# Nanobody variants against a phage family protein

Target, a phage family protein: MSNEKQIEQEIQDKGLNAPRLTPDHIDSKIKAIRYLTGDVAPAFAHEDYFAKEDKGTPCLTICILTLENGFTVTGESACASPENFDKLIGQKIAYENARNKIWQLEGYLLKEKLHQAELDKQF

Starting nanobody, numbered sequentially along its chain: QVQLVESGGGMVQPGGSLRLSCAASGFTISSEWMSWVRRAPGKGPEWVSTIIGGSGLTNYADSVKGRFTISRDNAKNTLYLQMNSLKPEDTALYYCAAVYFETNQEHWGQGTQVTVSS

Predicted starting complex, target first:
């Protein structure tokens, strides 16, 4: 029996079909979510800031995601309005921006796992 | 037609508990970002809590963390806020709000009043 034929069949059977990342997989990695908003800027500022026209800092939202393995990613948003109702949209956008980083991290990890599996076949 | 209807508000003494409900129609709450927002007399709106569509991950304002719990019943298409250890400063009109995942459109209920007084 040809050893080459068995090797080819094993490659086909293991099929380096690219497993795809799914939204549910990405979401499963998130352990905790925390927000910092600009309306708490005095708690984070060490300088007295007196500006009747500082509309930017109150509209800033920062999302911090802690992953199951303890790694953290952040996302940011800025809105045109400092009203609390705009916080809902700001929180969502900042979350999406942080979550997008998880997609890239998990994509790299998947590629590395597939690469390592191929190396293991050689040894 | 999208509709959010809050209920469960009322008068309660400090230290008491209430459970707010928000019945949603015209959309599926499990797909959207659902939040509770409150407005105390003479104050602007204050975000209280959010449950994220899909994952169900929750977050809370520091002022209510440990005392309030947001949850949802997807079969009844209803959002809840369990409020324990109520304080006078929790007195407010409580709104249910949705932010649609794809469009960022906001929808609001008309609110339910919670009054905490001795």
């Amino acid at each position: 029996m040809s050893n080459e034929k068995q090797i080819e069949q094993e490659i086909q059977d293991k099929g380096l079909n690219a497993p795809r990342l799914t939204p549910d997989h990405i979401d499963s990695k998130i352990k905790a979510i925390r927000y910092l908003t600009g309306d708490v800027a005095p708690a984070f500022a060490h300088e007295d800031y007196f500006a009747k026209e500082d509309k930017g800092t109150p509209c800033l939202t920062i999302c911090i995601l802690t992953l199951e393995n303890g790694f953290t990613v952040t996302g940011e948003s800025a809105c045109a309005s400092p009203e609390n109702f705009d916080k809902l949209i700001g929180q969502k956008i900042a979350y999406e921006n942080a979550r997008n980083k998880i997609w890239q991290l998990e994509g790299y990890l998947l590629k590395e796992k597939l690469h390592q599996a191929e190396l293991d076949k050689q040894f | 037609q999208v509709q959010l209807v809050e209920s469960g508000g009322g008068m309660v003494q400090p230290g008491g508990s209430l459970r707010l409900s928000c019945a949603a129609s015209g959309f599926t709450i499990s797909s959207e970002w659902m939040s509770w927002v409150r407005r105390a007399p003479g104050k602007g709106p204050e975000w209280v809590s959010t449950i994220i569509g899909g994952s169900g991950l929750t977050n809370y304002a520091d002022s209510v963390k440990g005392r309030f719990t947001i949850s949802r019943d997807n079969a009844k298409n209803t959002l809840y806020l369990q409020m324990n250890s109520l304080k006078p400063e929790d007195t407010a009109l409580y709104y249910c709000a949705a932010v649609y995942f794809e469009t960022n459109q906001e929808h609001w209920g008309q609110g339910t009043q919670v009054t905490v007084s001795s």

All structures and changes in binding described here are computational predictions, not laboratory measurements.

## The CDR2 side of the interface

Design 1 changes the nanobody's leucine 57 to glycine. This CDR2 leucine rests against the target's Ile30 and Ile33. What does removing its side chain do?

Result: Predicted binding is reduced, and the starting sequence remains the baseline, the best design so far. The variant cannot be placed reliably on the target, so its contacts are unknown. Glycine may leave a gap beside the two isoleucines or make the loop too flexible.

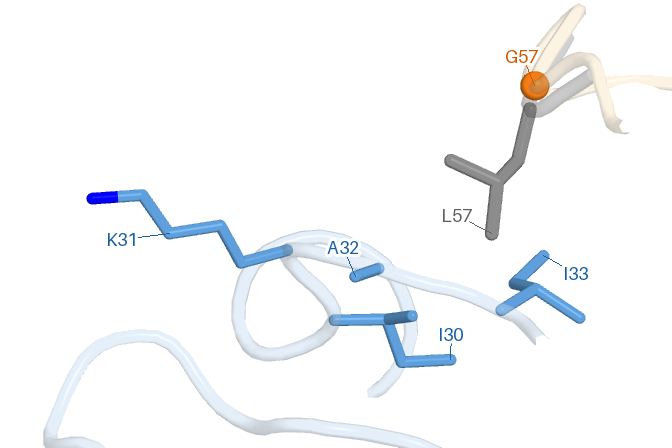
Leucine 57 to glycine near the target's Ile30 and Ile33, with the old residue in gray, the new one in orange and target residues in blue. Throughout, dashed lines are the polar contacts of just the one model drawn; a bond that most other predictions lack is treated as absent in the text.

Design 2 changes serine 55 to aspartate, also in CDR2. The serine lies against the target's Asp27. How does an acidic side chain fare here?

Result: The replacement is expected to reduce affinity and is set aside. No dependable bound arrangement emerges, but repulsion between the new carboxylate and the target's Asp27 is a plausible cause.

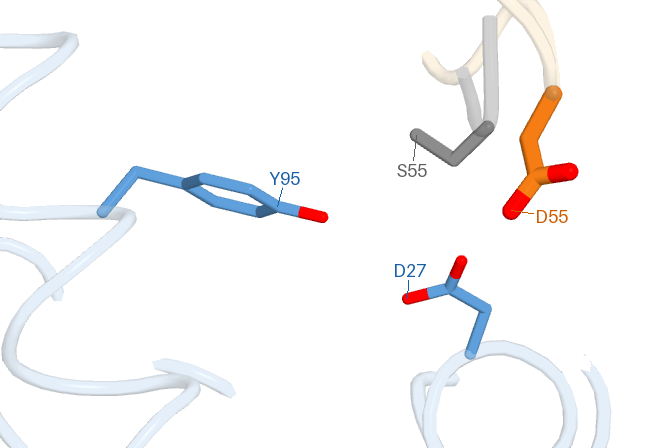
Serine 55 to aspartate, shown with the target's Asp27 and Tyr95.

Design 3 changes threonine 50 to glutamine. This CDR2 threonine only grazes the target's Gln91. What follows from a longer polar side chain?

Result: Predicted affinity rises sharply, and this design becomes the baseline. Gln50 forms hydrogen bonds with the target's Tyr35 and Gln91 and also leans on that tyrosine. Its extra reach probably lets the amide bridge a target strand and helix that threonine is too short to span.

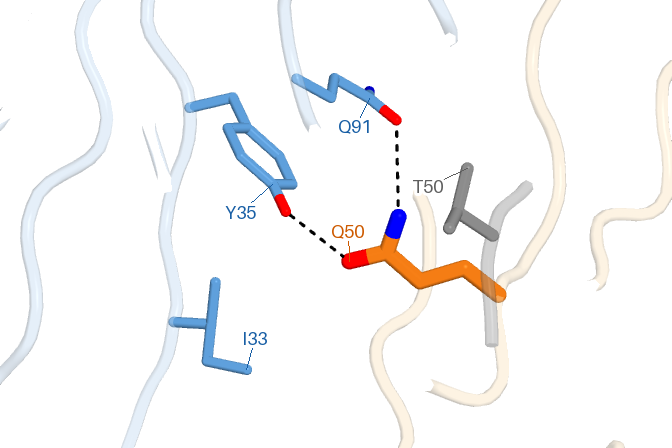
Threonine 50 to glutamine, shown with the target's Ile33, Tyr35 and Gln91.

Design 4 changes asparagine 59 to leucine in CDR2. The asparagine sits against the target's Ile33 and makes a hydrogen bond to its backbone. How does a hydrophobic residue of similar size compare?

Result: The variant is predicted to bind much more weakly, so the baseline keeps Asn59. There is no trustworthy model of the new contacts. Leucine's branched, nonpolar tip may be a poor neighbor for the exposed polar backbone of the target strand.

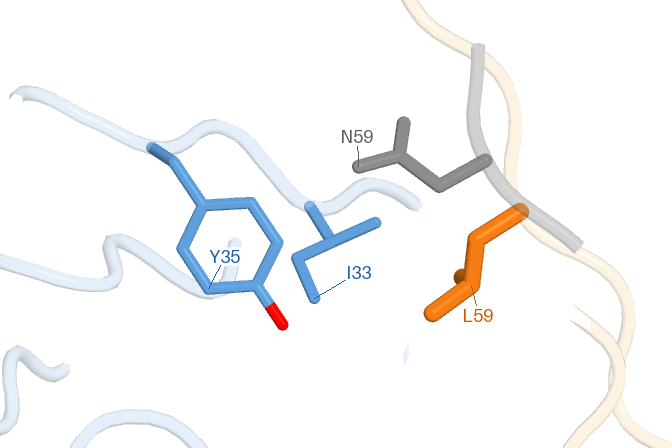
Asparagine 59 to leucine beside the target's Ile33 and Tyr35.

Design 5 changes leucine 57 to asparagine, at the nanobody position that covers the target's Ile30 and Ile33. What is the effect of making this side chain polar?

Result: Predicted binding is essentially unchanged, and Leu57 stays. Asn57 makes only glancing contact with the target's Asp27, Ile30 and Ile33, so close hydrophobic packing seems dispensable here. Glycine's cost may instead reflect flexibility or the absence of any side chain, although it was tested on a different baseline.

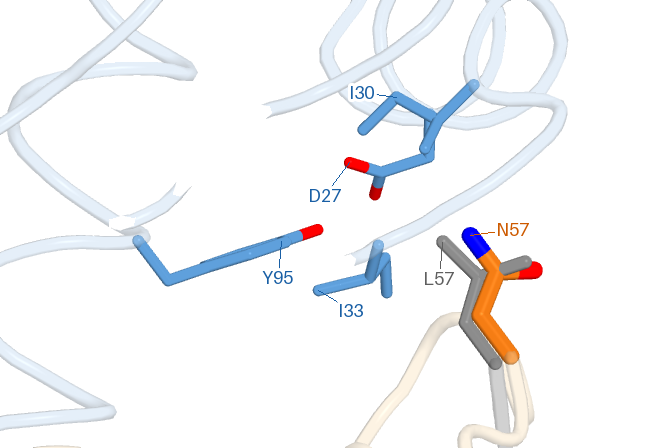
Leucine 57 to asparagine, shown with the target's Asp27, Ile30, Ile33 and Tyr95.

## CDR3 and the target helix

Design 6 changes glutamate 106 to glutamine. This CDR3 glutamate touches the target's Ile89 and lies near the negatively charged Asp86 of the same helix. Does neutralizing the glutamate matter?

Result: Predicted affinity holds about level, and the replacement is not kept. Gln106 still touches the target's Ile89, the pairing of like charges disappears, and the nanobody's Trp47 gains contact with the target's Tyr35. The repulsion apparently costs little, perhaps because water screens it.

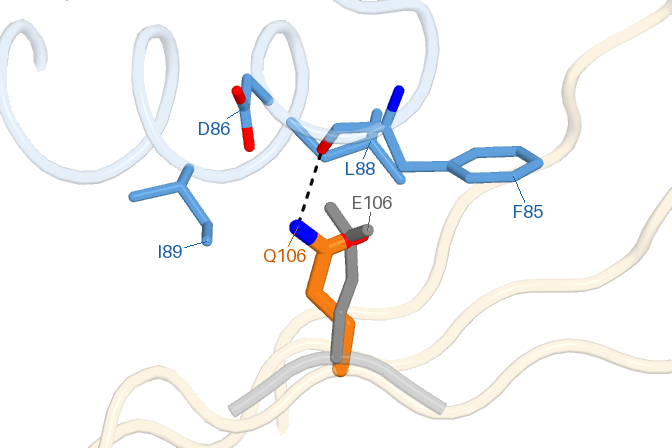
Glutamate 106 to glutamine near the target's Phe85, Asp86, Leu88 and Ile89.

Design 7 changes phenylalanine 101 to glutamine in CDR3. The phenylalanine lies along the target's Lys92 and forms a hydrogen bond to it through its own backbone. What happens when an amide takes the place of the ring?

Result: Predicted binding is improved, and Gln101 joins Gln50 in the baseline. The backbone hydrogen bond to the target's Lys92 persists while the packing is lost, so the contacts alone do not explain the gain. A bulky hydrophobic ring may simply suit this part of the loop less well.

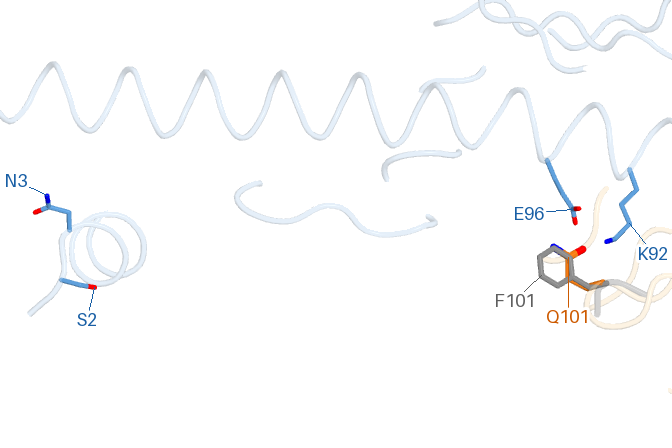
Phenylalanine 101 to glutamine, shown with the target's Ser2, Asn3, Lys92 and Glu96.

Design 8 changes the neighboring tyrosine 100 to leucine. The tyrosine just brushes the target's Lys92. Does the exchange alter the prediction?

Result: The design is predicted to bind about as tightly as the baseline, which retains Tyr100. Leu100 has no consistent contact with the target, suggesting that this side chain contributes little directly.

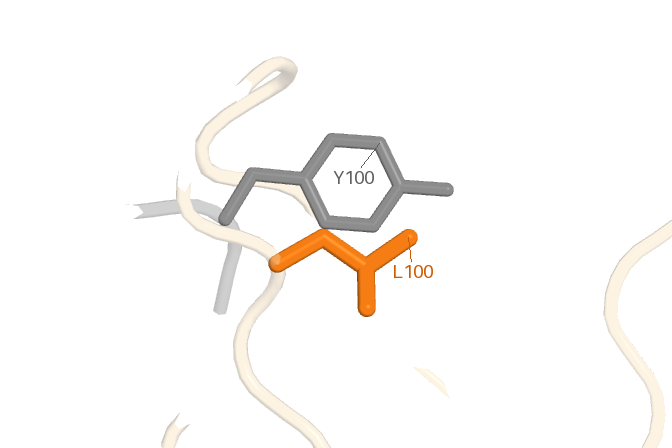
Tyrosine 100 to leucine, with no target residue near enough to be drawn.

## Across the CDR loops

Design 9 changes serine 35 to glycine in CDR1, leucine 57 to histidine in CDR2, and alanine 97 to lysine and tyrosine 100 to phenylalanine in CDR3. The serine touches the target's Leu88, which the alanine grazes. The nanobody's leucine meets the target's Ile30 and Ile33, and its tyrosine skims the target's Lys92. How does the combination fare?

Result: Predicted affinity falls steeply, and none of the replacements is kept. The complex is too uncertain to read, and no single change can be blamed. One possibility is that a long, charged lysine fits badly beside the target's hydrophobic Leu88.

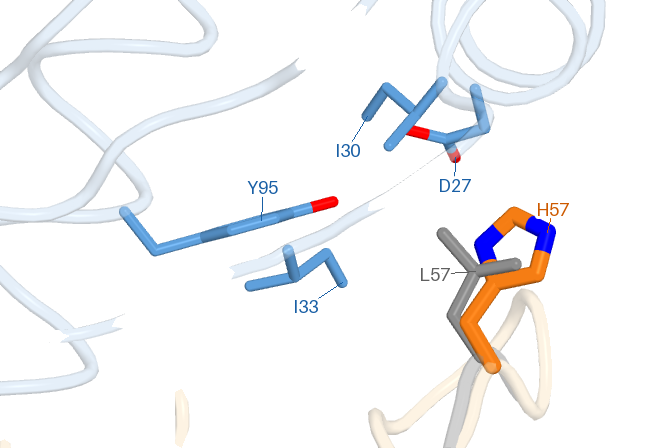
Leucine 57 to histidine, overlaid on the baseline's pose near the target's Asp27, Ile30, Ile33 and Tyr95.

Design 10 changes serine 35 to methionine, isoleucine 52 to leucine, leucine 57 to phenylalanine and glutamate 106 to glutamine. In the baseline, Ser35 meets the target's Leu88, Ile52 in CDR2 meets its Tyr95, Leu57 covers its Ile30 and Ile33, and Glu106 lies near its Asp86. What is the joint effect?

Result: The set is expected to reduce affinity greatly and is dropped. It yields no reliable binding geometry. Gln106 was neutral alone, so suspicion falls on the other replacements, whose added bulk or altered shape could disturb the fit.

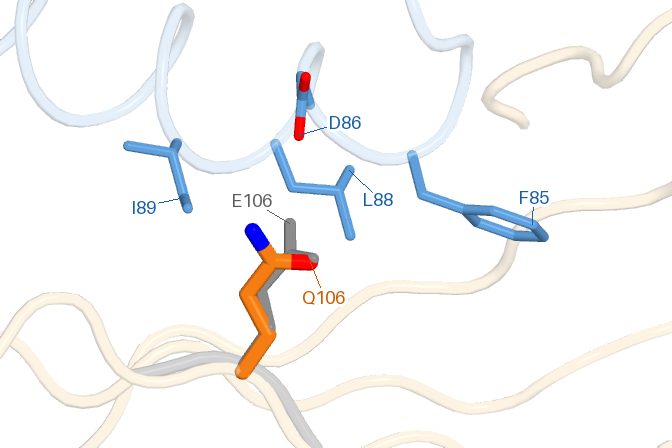
Glutamate 106 to glutamine, overlaid on the baseline's pose near the target's Phe85, Asp86, Leu88 and Ile89.

Design 11 changes glutamine 50 to threonine, asparagine 59 to serine, tyrosine 100 to methionine and glutamine 101 to glycine. In the baseline, Gln50 makes hydrogen bonds to the target's Tyr35 and Gln91, and Asn59 to the backbone of its Ile33. Tyr100 grazes the target's Lys92, to which the backbone of Gln101 is hydrogen bonded. Where does this design rank?

Result: It is predicted to bind more tightly and becomes the baseline, with all four replacements. Those hydrogen bonds are gone: Thr50 and Gly101 only skim the target's Gln91 and Lys92 respectively, Ser59 rests on its Ile33, and Met100 makes no lasting contact. The nanobody's Val99 also loses touch with the target's Ile89.

Meanwhile, framework Trp47 gains contact with the target's Tyr35 and a hydrogen bond to its Gln91. Smaller side chains may let the framework take over the partners of Gln50, but the gain cannot be assigned to any one replacement.

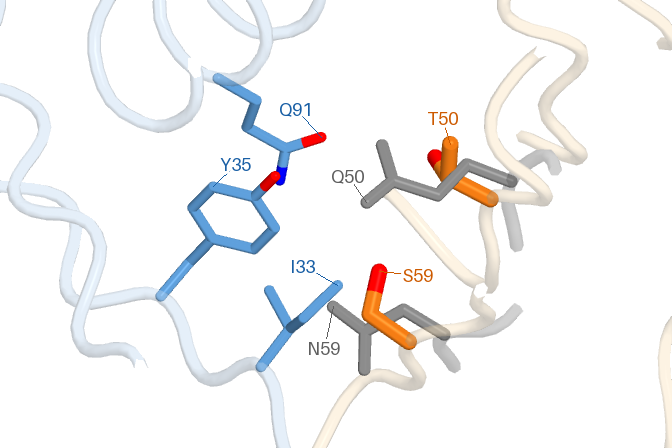
Asparagine 59 to serine and glutamine 50 to threonine, shown with the target's Ile33, Tyr35 and Gln91.

## Around the target's Leu88, Ile89 and Lys92

Design 12 changes asparagine 104 to aspartate. This CDR3 asparagine lies against the target's Ile89 and Lys92 and makes a hydrogen bond to the lysine. What does a negative charge do here?

Result: Predicted binding hardly moves, so Asn104 stays. Asp104 keeps both contacts and forms a salt bridge with the target's Lys92. The attraction may be offset by the cost of stripping water from a charged group, leaving it no better than the neutral hydrogen bond.

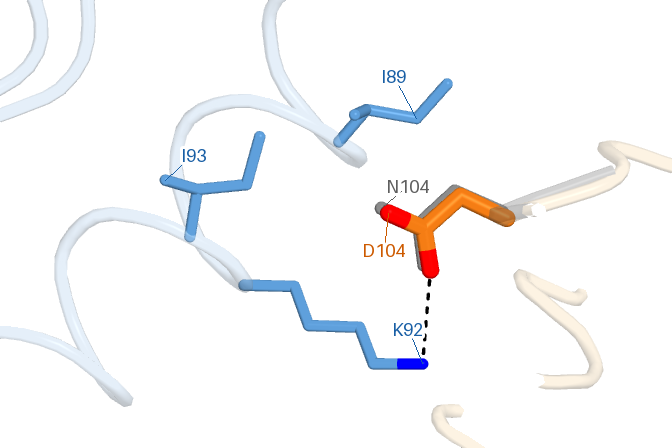
Asparagine 104 to aspartate beside the target's Ile89, Lys92 and Ile93.

Design 13 changes valine 99 to tryptophan in CDR3. The valine sits against the target's Leu88. How does a much larger hydrophobic side chain fare?

Result: Predicted binding is greatly reduced, and Val99 is retained. Trp99 reaches the target's Leu88 and Ile89, while the nanobody's Thr50 gains a hydrogen bond to target Gln91 and its Ser59 meets target Tyr35. However, nanobody Trp47 loses its hydrogen bond to that glutamine, and Ser55 and Glu106 part from the target's Asp27 and Ile89 respectively. Such scattered changes suggest that the large ring pushes the whole nanobody into a poorer fit.

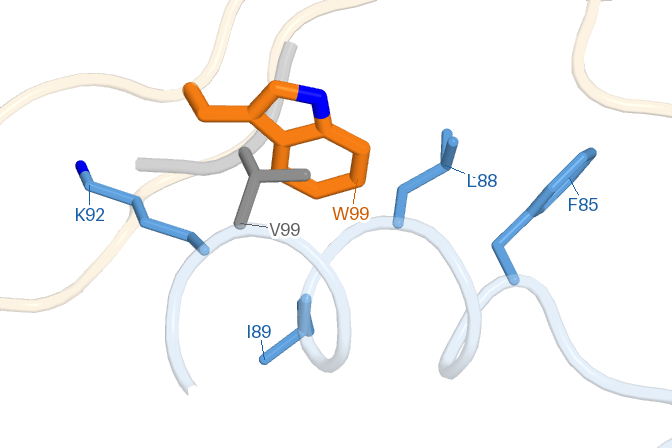
Valine 99 to tryptophan, shown with the target's Phe85, Leu88, Ile89 and Lys92.

Design 14 changes isoleucine 52 to leucine, leucine 57 to phenylalanine, valine 99 to alanine and glycine 101 to serine. The CDR2 pair covers the target's Tyr95, Ile30 and Ile33, while the valine touches its Leu88 and the glycine grazes its Lys92. What do these fairly conservative replacements do together?

Result: Predicted affinity falls a long way, leaving the baseline as it is. With no credible placement on the target, the cause is unresolved. Leu52 and Phe57 also appear in design 10, which makes them suspects, but alanine could equally leave a hollow beside the target's Leu88.

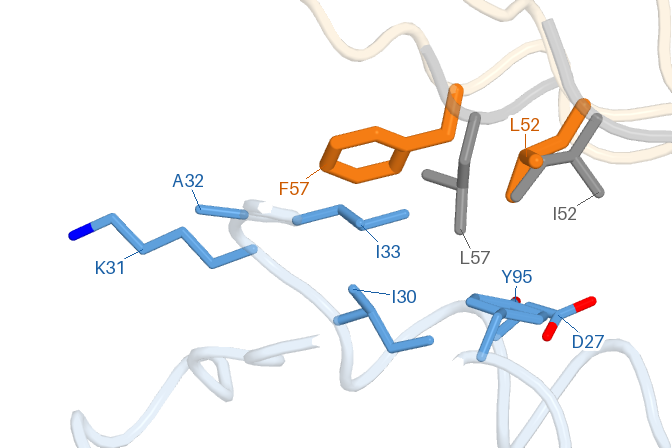
Leucine 57 to phenylalanine and isoleucine 52 to leucine, shown with the target's Asp27, Ile30, Ile33 and Tyr95.

Design 15 changes glutamate 106 to valine. In the current baseline, the glutamate lies against the target's Phe85 and Ile89. How does a short hydrophobic residue compare?

Result: Affinity is expected to stay much the same, and Glu106 is kept. Val106 touches the target's Ile89 but no longer its Phe85. Together with the glutamine variant, this suggests that charge matters little at this position.

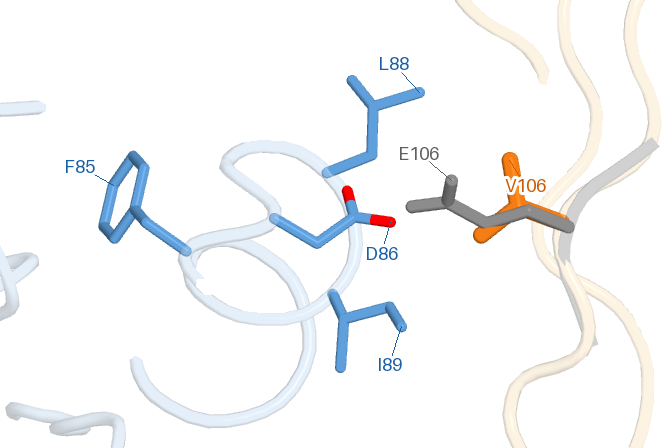
Glutamate 106 to valine near the target's Phe85, Asp86, Leu88 and Ile89.

## The whole interface

Design 11 ranks highest overall: QVQLVESGGGMVQPGGSLRLSCAASGFTISSEWMSWVRRAPGKGPEWVSTIIGGSGLTSYADSVKGRFTISRDNAKNTLYLQMNSLKPEDTALYYCAAVMGETNQEHWGQGTQVTVSS

It differs from the start by asparagine 59 to serine, tyrosine 100 to methionine and phenylalanine 101 to glycine. It is predicted to bind far more tightly than the starting nanobody, although confidence in its modelled interface is only moderate.

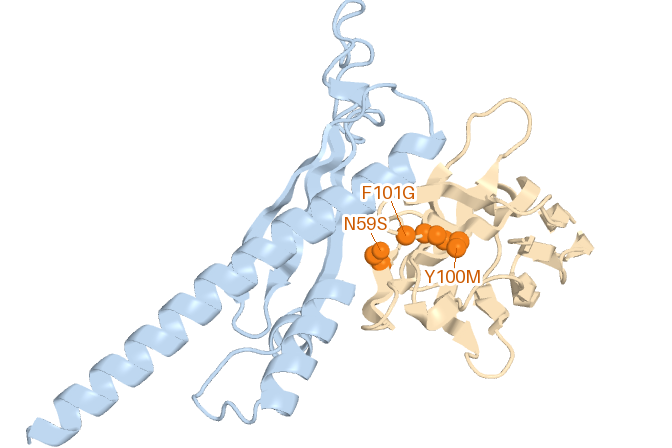
The final complex, with the target in pale blue, the nanobody in pale orange and side chains that differ from the start as orange spheres.

The predictions favor a binder that closely surrounds the target's Leu88, here using Ser35, Val37, Trp47, Val99 and Trp108. Further along the helix, the nanobody's Trp33 covers the target's Gln91, Lys92 and Tyr95, and the nanobody's Ile52 also meets that tyrosine. Framework Asp62 adds a salt bridge to the target's Arg34. Of these binder positions only 99 is tested alone, and there compact valine is strongly preferred to tryptophan.

The favored designs engage the target's Tyr35 and form a hydrogen bond to its Gln91, through either Gln50 or Trp47 of the nanobody. They have a small polar residue at binder position 59, glutamine or glycine in place of phenylalanine at 101, and asparagine or aspartate at 104 to meet the target's Lys92. Binder positions 100 and 106 appear tolerant, and 57 accepts leucine or asparagine.

The predictions argue against aspartate at binder position 55 beside the target's Asp27, glycine at 57, leucine at 59 and a bulky ring at 99. Overall, they favor a snug fit around the target helix over extra bulk or extra charge pairing.